# Mutating a nanobody against a YCII-related domain protein

The target was a YCII-related domain protein from Actinomycetes: MKYLLIMHMDPALWESLAAERQQEVFDGHDTFQEVIRESGEMVVTKALDFPVNTVTVKVRNGAVETAQGPYVPHESFLCGYYVVDVPSKERAVELAALIPDAKLTAVEVREVIHEAGAVV

The starting nanobody, numbered sequentially rather than by an antibody scheme, was: QVQLQESGGGLVAAGGSLRLSCAASGNFDSRYPMGWYRQAPGKERELVASINFGGSTFYADSVKGRFTISRDNAKNTVYLAMASLKPEDTAVYYCAASDENGWSAQYGYIKNPDYWGQGTQVTVSS

Predicted structure:
Amino acid sequence: MKYLLIMHMDPALWESLAAERQQEVFDGHDTFQEVIRESGEMVVTKALDFPVNTVTVKVRNGAVETAQGPYVPHESFLCGYYVVDVPSKERAVELAALIPDAKLTAVEVREVIHEAGAVV
Amino acid sequence: QVQLQESGGGLVAAGGSLRLSCAASGNFDSRYPMGWYRQAPGKERELVASINFGGSTFYADSVKGRFTISRDNAKNTVYLAMASLKPEDTAVYYCAASDENGWSAQYGYIKNPDYWGQGTQVTVSS
Repeated sequence: MKYLLIMHMDPALWESLAAERQQEVFDGHDTFQEVIRESGEMVVTKALDFPVNTVTVKVRNGAVETAQGPYVPHESFLCGYYVVDVPSKERAVELAALIPDAKLTAVEVREVIHEAGAVV
Repeated sequence: QVQLQESGGGLVAAGGSLRLSCAASGNFDSRYPMGWYRQAPGKERELVASINFGGSTFYADSVKGRFTISRDNAKNTVYLAMASLKPEDTAVYYCAASDENGWSAQYGYIKNPDYWGQGTQVTVSS
């Protein structure tokens, strides 16, 4: 079963951390990736561009409309995700707990129920 | 080829201020972090401050509250405003950049700089 492990960036919380704590987050992502590569559970990870660079697109009355910024603005923002292939939701939760963001903000665990196209 | 050009170093009295700038040119992904390392005589280079395109920052604890990094994305230029300078801040300050840092780029941290400037001397007299 494939699960999306979803990370959010909280800029105010991030800026409040001591440098040592921030360093642990940087290193923890590398450590986590090694764990899921060795276990064969890693499918992909993606770090996303910043919300200020987001273009929201709508089509109304046949016209394409664009706006700068996310559709739902918020103080924290989706900064990236992992896709893992695991035997159960319980295992996905165990893996999410190893991601450094789980100690600071949170990691959302959401099952992939449809997949199409080439894996990138 | 990526080039980093520093400016703004010099001699300043303790308690004083300086502002360093670094302009980046060439073909690199400006969304990745840029920042400043320093090297005091007989010491290893250390990351001082870094910032990414989205404005997320990292500061070494020794400079937090005294130094401010900022970025002009249109000019691809970073600035280090240094205030309340101490003799311990005396070092060569190097602009550094990365065009790939994995997840650390999301947090404005330079993990393994790919590019370095020539360095600018900052000397703080007592």

All structures and binding outcomes described here came from computation, and none was measured.

1. The first mutant carried Q106M, Y107M and Y109L in the nanobody's CDR3. Gln106 had hydrogen-bonded to the backbone of target Leu48, Tyr107 to target Asp101 and Tyr109 to target Gln23, and both tyrosines had lain against target Phe26. Predicted binding was weaker, and no reliable complex emerged. The nonpolar replacements probably sacrificed both hydrogen bonding and ring packing. The starting design remained the parent.

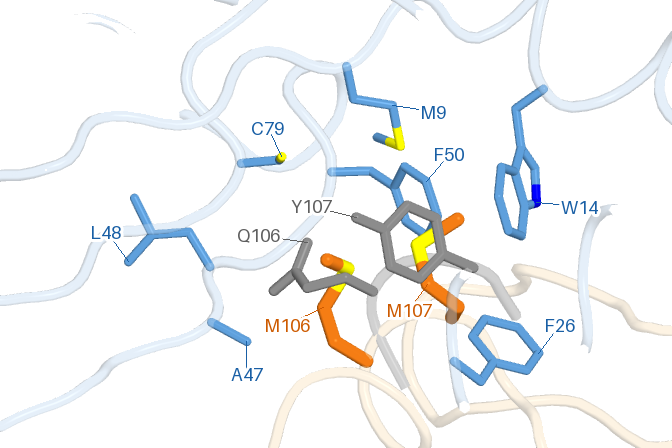
Y107M and Q106M near target Trp14, Phe26 and Leu48, with old side chains gray, new ones orange and target residues blue. Here and below, any dashes link polar atoms that lie close in one sampled model; a bond that most other predictions lack is treated as absent in the text.

2. Y109A and K111T altered Tyr109, which met target Gln23 and Phe26, and Lys111, which formed salt bridges with target Asp27 and Asp30. This mutant had weaker predicted binding than the parent and no well-defined placement. Losing a ring and a positive charge beside an acidic stretch of the target could explain the result.

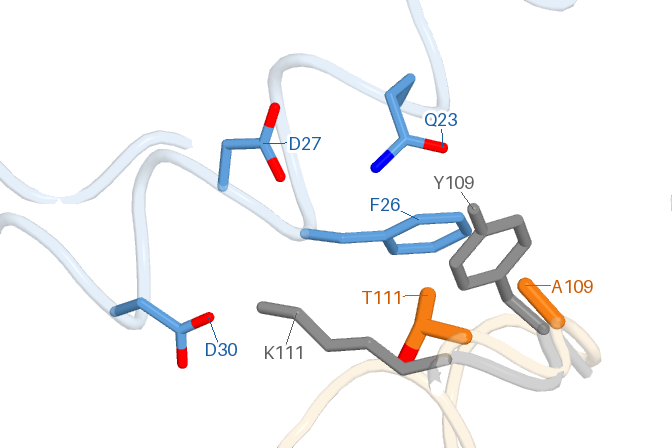
Y109A and K111T beside target Gln23, Phe26, Asp27 and Asp30.

3. Next came F53Y in CDR2 with S104Y, A105G and P113A in CDR3. Phe53 had touched target Asn53 and Ser104 target Phe26, while the other two made no lasting contact. Predicted binding was essentially unchanged, so the parent stayed. Tyr104 lay against Phe26 and hydrogen-bonded to target Asp30, but Tyr53 made no consistent contact and Lys111 lost its bridge to target Asp27. Gains and losses may have cancelled.

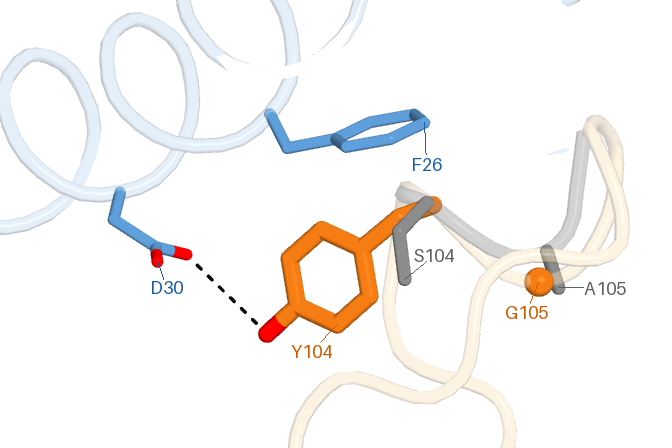
S104Y and A105G with target Phe26 and Asp30.

4. F53V, F58Y, W103L and Q106L were combined. Besides the contacts of Phe53 and Gln106, these involved Phe58, against target Ala19, Gln22 and Phe26, and Trp103, which sat among target Met7, His29, Lys46, Ala47, Cys79, Gly80 and Tyr82 and hydrogen-bonded to Thr45. Predicted binding weakened, and the mutant could not be placed with confidence. Leucine probably underfilled the tryptophan's pocket, although the other mutations may have contributed.

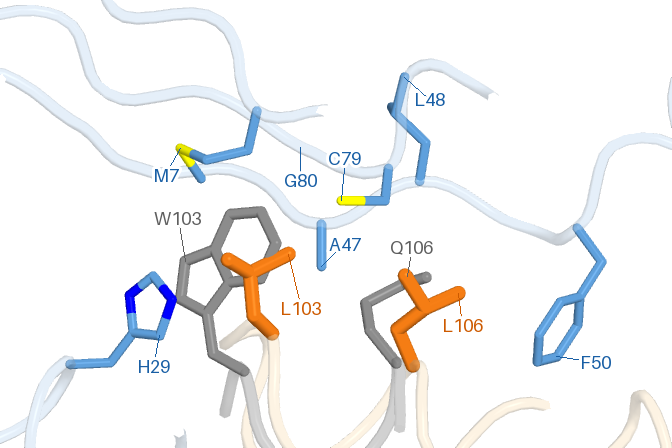
W103L and Q106L near target Met7, His29, Ala47 and Leu48.

5. S30P in CDR1 accompanied F58W, S104Y and Y109H. Ser30 had no regular partner, whereas Phe58, Ser104 and Tyr109 all touched target Phe26. Predicted binding was much stronger, and this mutant became the parent. The nanobody shifted, and Tyr104 now packed against target Val25, Phe26, His29 and Cys79 and hydrogen-bonded to Asp101, a bond Tyr107 gave up. Trp58 hydrogen-bonded to target Gln22 and His109 to target Asp30, while Pro30 stayed clear. Rings that both pack and hydrogen-bond plausibly suited this partly polar surface. Since S104Y had brought no net gain in mutant 3, the combination probably mattered.

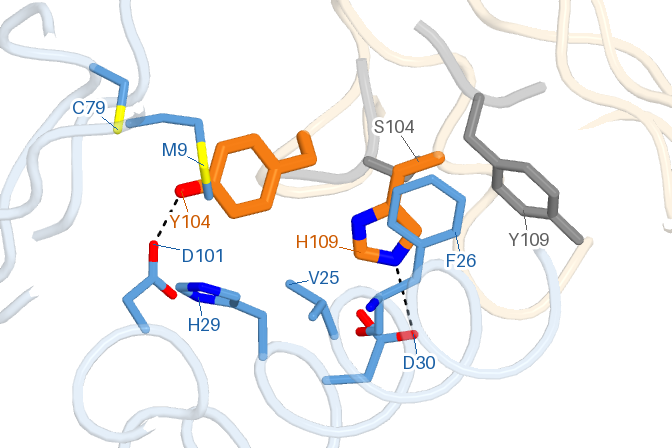
S104Y and Y109H among target Val25, Phe26, His29, Asp30 and Asp101.

6. Y104R and Y107P replaced the tyrosine bonded to target Asp101 and the one resting on target Met9, Trp14, Phe26 and Phe50. The result was far weaker predicted binding, with no dependable structure. Proline offers no broad face for a hydrophobic patch and may have distorted the loop, while arginine perhaps fitted poorly between target Val25 and Cys79.

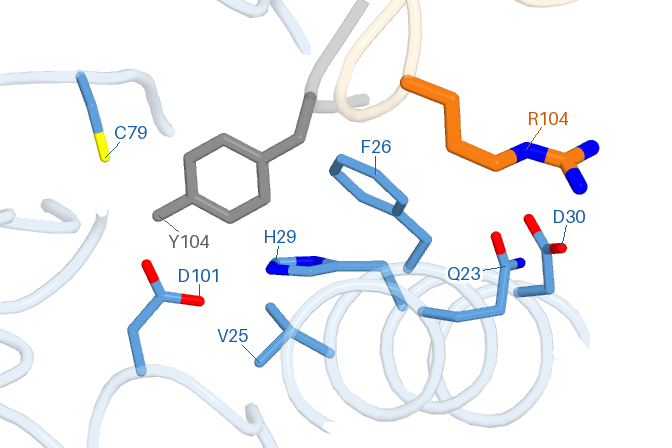
Y104R near target Val25, Phe26, His29 and Asp101.

7. Y104R was also paired with G108T, at a glycine that only grazed target Phe26. Predicted binding was much weaker, and the arrangement was uncertain. Tyr107 was intact here, which cast suspicion on arginine at 104, but threonine could also have crowded the loop or restricted its backbone.

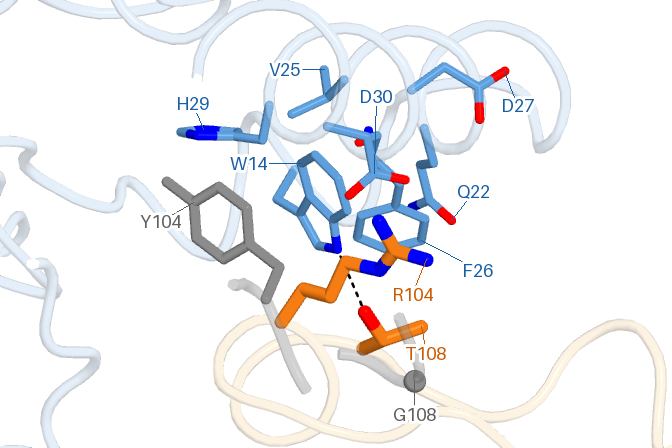
Y104R and G108T near target Trp14, Phe26, His29 and Asp30.

8. S56G removed a CDR2 side chain that brushed target Phe50, and Y107F took the hydroxyl off the ring lying on target Met9, Trp14, Phe26 and Phe50. With stronger predicted binding, this mutant became the parent. Phe107 kept those neighbors and added target Phe77, while Gly56 had no persistent contact. The hydroxyl, no longer bonded to target Asp101, was apparently dispensable, though either mutation could have supplied the gain.

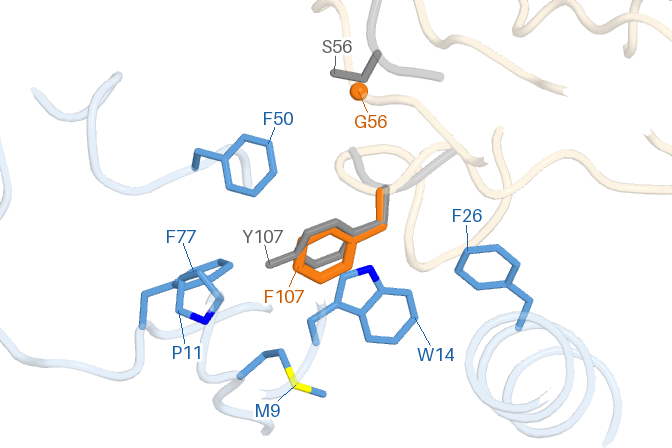
Y107F and S56G with target Met9, Trp14, Phe26, Phe50 and Phe77.

9. Y104F and F107Y moved a hydroxyl from the ring bonded to target Asp101 to the ring beside target Phe77. Predicted binding became far weaker. Phe104 lost target Cys79 and Asp101, Tyr107 retained only target Trp14 and Phe50, and His109 lost its bond to target Asp30. Because mutant 5 had accommodated Tyr107, the missing hydroxyl at 104 was the likelier cause. Its hydrogen bond may have held the loop in register.

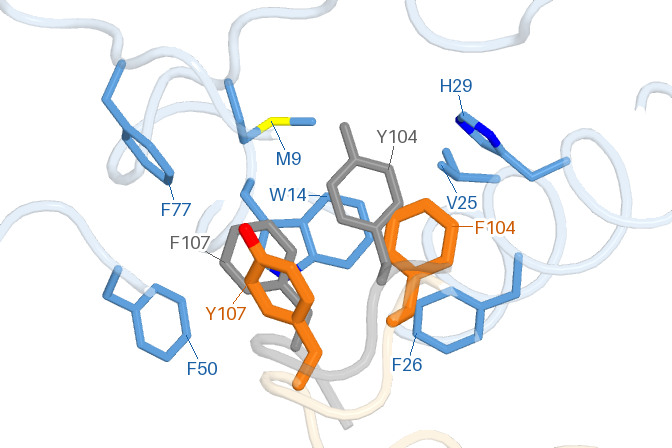
Y104F and F107Y near target Trp14, Val25, Phe26, His29 and Phe50.

10. W58T, Q106Y and H109F changed side chains that hydrogen-bonded to target Gln22, the Leu48 backbone and Asp30, respectively. Predicted binding was much weaker, and no convincing complex formed. Threonine is far smaller than tryptophan, tyrosine is bulkier than glutamine, and phenylalanine cannot replace histidine's hydrogen bond. Any of these might have been responsible.

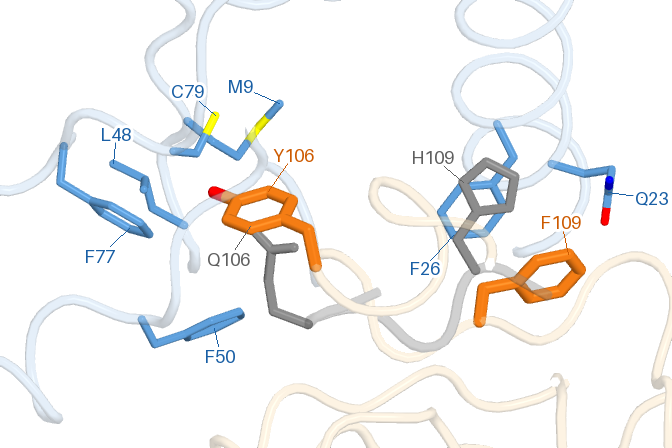
Q106Y and H109F near target Phe26, Leu48, Phe50 and Cys79.

11. W58Y, W103I and Y104R replaced the rings hydrogen-bonded to target Gln22, Thr45 and Asp101. A large weakening of predicted binding followed. The nanobody moved, and Tyr58 still packed but made no bond to Gln22. Ile103 reached only target Phe26 and His29, and Arg104 formed salt bridges with target Asp27 and Asp30 instead of occupying the tyrosine's site. The new charge pairs seemingly could not make up for the lost packing.

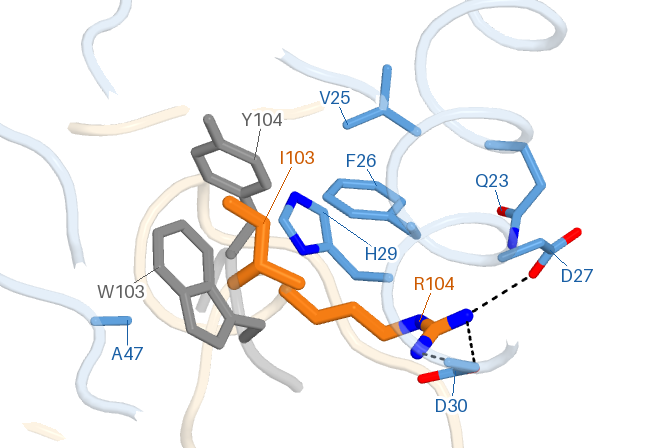
W103I and Y104R with target Phe26, Asp27, His29 and Asp30.

12. D99S and N101E changed CDR3 residues with no sustained target contact, and F107Y returned a hydroxyl to the ring on the target's Met9, Trp14, Phe26, Phe50 and Phe77. Predicted binding was stronger, making this mutant the parent. Tyr107 kept all but Phe77, Trp58 gained target Gln23, and the nanobody's Ser99 and Glu101 remained unengaged. These contacts did not clearly explain the gain, but they supported the view that position 107 accepted either ring.

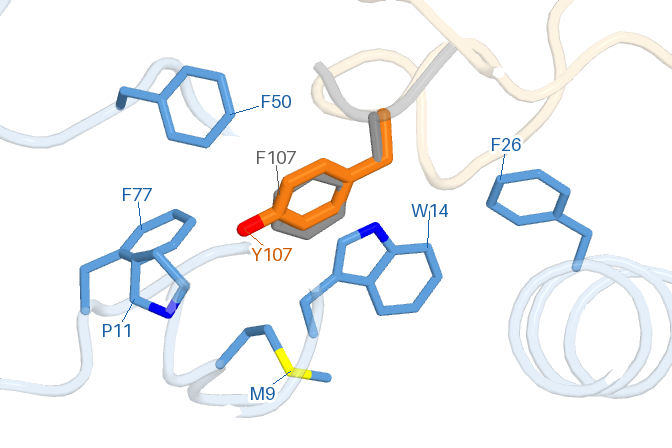
F107Y beside target Met9, Trp14, Phe26, Phe50 and Phe77.

13. W103N, Q106R and Y107L altered the tryptophan in the pocket by target Thr45, the glutamine now bonded to the backbone of target Leu48 and Cys79, and the ring on target Trp14. The mutant showed much weaker predicted binding and lacked a trustworthy placement. Asparagine and leucine probably left hydrophobic surface uncovered, and arginine may have been too long for the glutamine's site.

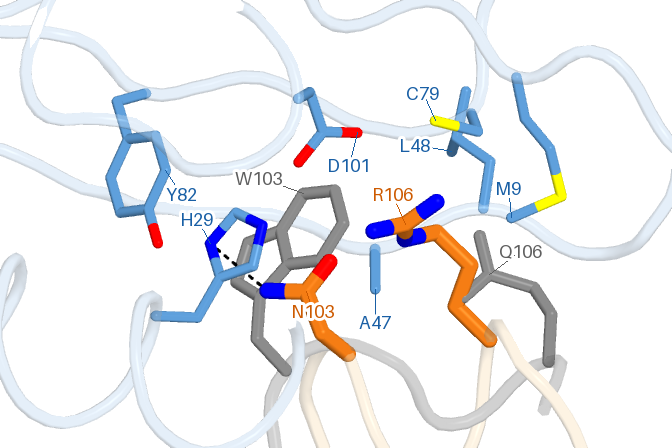
W103N and Q106R near target His29, Ala47, Leu48, Cys79 and Tyr82.

14. W58F, Q106V, Y107L and G108D involved Gln106, bonded to the target backbone, and Trp58, Tyr107 and Gly108, which all bordered target Phe26. Predicted binding was far weaker, and the binding mode was unresolved. Phenylalanine and valine cannot make side-chain hydrogen bonds, and aspartate would have put a charge beside a hydrophobic ring. Their separate costs were unknown.

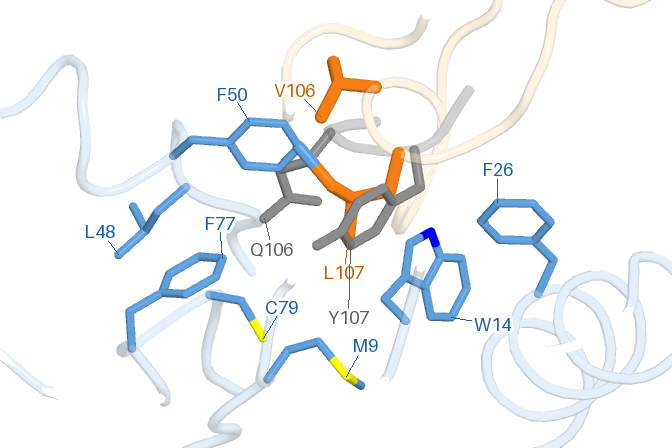
Y107L and Q106V near target Trp14, Phe26, Leu48 and Phe50.

15. Y59R, at a CDR2 residue in slight contact with target Ala19, joined W103L, Y107D and H109W. These three had occupied the target's Thr45 pocket, its Trp14 patch and the site by its Asp30. The model gave much weaker predicted binding and no firm orientation. A smaller side chain in the pocket and a carboxylate on the hydrophobic patch were both plausible causes.

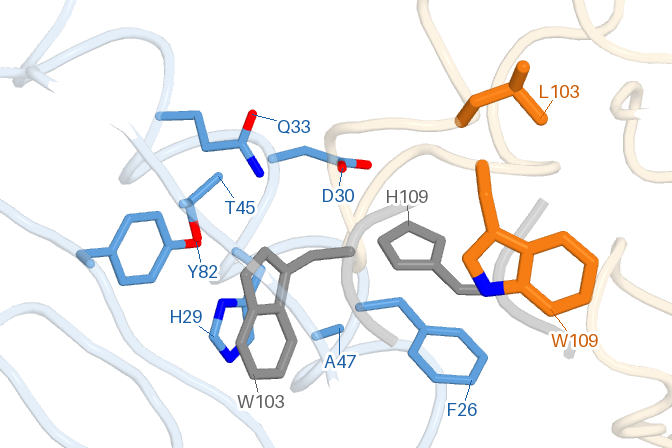
W103L and H109W laid onto the parent's pose, near target Phe26, His29, Asp30 and Thr45.

16. Y59M, Y104V and Y107W replaced tyrosines next to target Ala19, Asp101 and Trp14, respectively. Predicted binding weakened greatly, leaving the nanobody's position in doubt. Valine could neither fill the site at 104 nor hydrogen-bond to Asp101. That may have been enough, so the mutant said little about whether tryptophan could fit at 107.

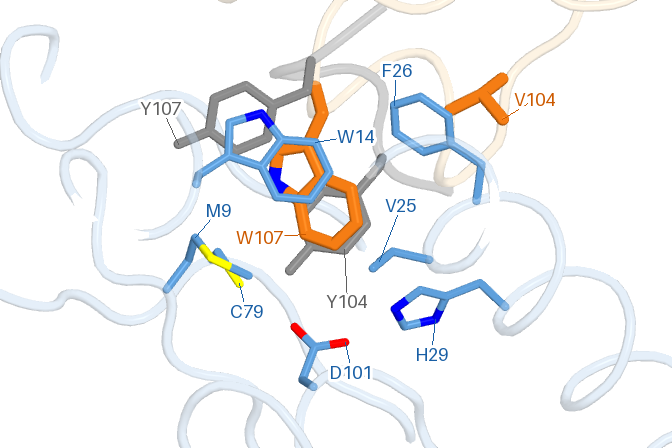
Y107W and Y104V near target Trp14, Val25, Phe26 and Asp101.

17. W103Y, Q106I, Y107V and H109W changed the residues facing target Thr45, Leu48, Trp14 and Asp30, in that order. Much weaker binding was predicted, without a credible complex. Tyrosine kept an aromatic ring at 103, though of a different shape. The branched residues at 106 and 107 probably lost backbone bonding and packing, so the tyrosine could not be judged alone.

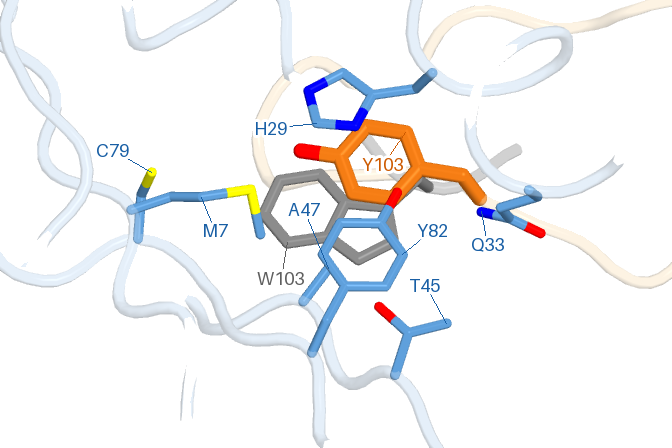
W103Y among target Met7, His29, Thr45, Ala47 and Tyr82.

18. Y59R, Y104F, Q106L and Y107G replaced residues that met target Ala19, Asp101, the Leu48 backbone and Trp14, respectively. Predicted binding was far weaker than the parent's. Arg59 stayed peripheral, and Gly107 scarcely reached the target. Leu106 moved onto target Met9, Trp14, Phe50 and Phe77, largely the patch Tyr107 had covered. Phe104 had no bond to Asp101, Trp58 lost its bond to target Gln22, and Trp103 lost target Tyr82. Covering the patch with leucine apparently did not compensate for the disrupted contacts around it.

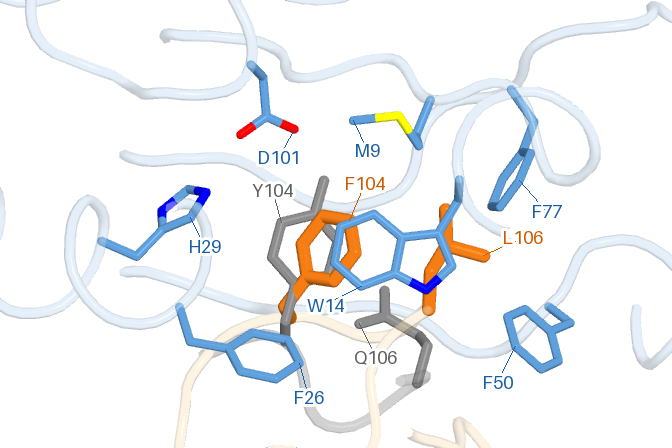
Y104F and Q106L with target Met9, Trp14, Phe26, Phe50 and Asp101.

Mutant 12 was the best design overall, with a confidently modelled interface and much stronger predicted binding than the starting nanobody. It carried S30P, S56G, F58W, D99S, N101E, S104Y and Y109H.

Its sequence was: QVQLQESGGGLVAAGGSLRLSCAASGNFDPRYPMGWYRQAPGKERELVASINFGGGTWYADSVKGRFTISRDNAKNTVYLAMASLKPEDTAVYYCAASSEEGWYAQYGHIKNPDYWGQGTQVTVSS

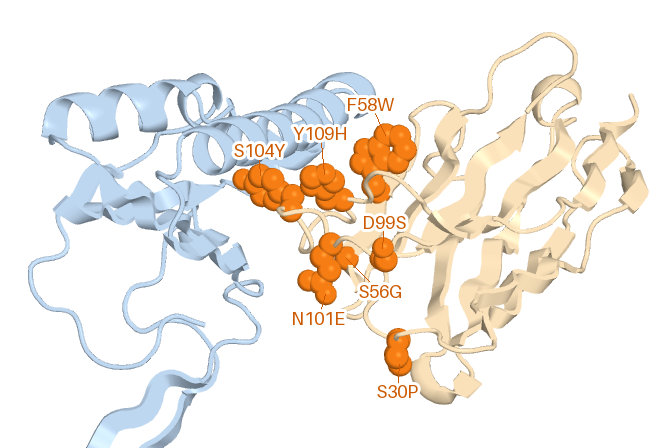
The final complex, with the target pale blue, the nanobody pale orange and side chains that differ from the start as orange spheres.

The predictions favored aromatic side chains gathered around target Phe26, secured by well-placed hydrogen bonds. In CDR3, they favored tryptophan at 103 for the pocket lined by target Met7, His29, Thr45 and Tyr82, and tyrosine at 104, where the hydroxyl could reach target Asp101. Glutamine at 106 suited the target backbone at Leu48 and Cys79, and either tyrosine or phenylalanine at 107 covered target Met9, Trp14 and Phe50. Histidine at 109 and lysine at 111 complemented target Asp30. Outside CDR3, Trp58 packed along the target helix and hydrogen-bonded to its Gln22, while framework Asp61 held the backbone of target Ala19.

The predictions disfavored mutants with a smaller residue at 103, arginine or a nonpolar residue in place of Tyr104, a nonaromatic residue at 107, or a replacement for Gln106 or Gly108. Every mutant combined several mutations, so these preferences remained inferences about single positions. Taken together, they favored preserving both the ring packing and its hydrogen bonds over trading either for extra charge or aliphatic bulk.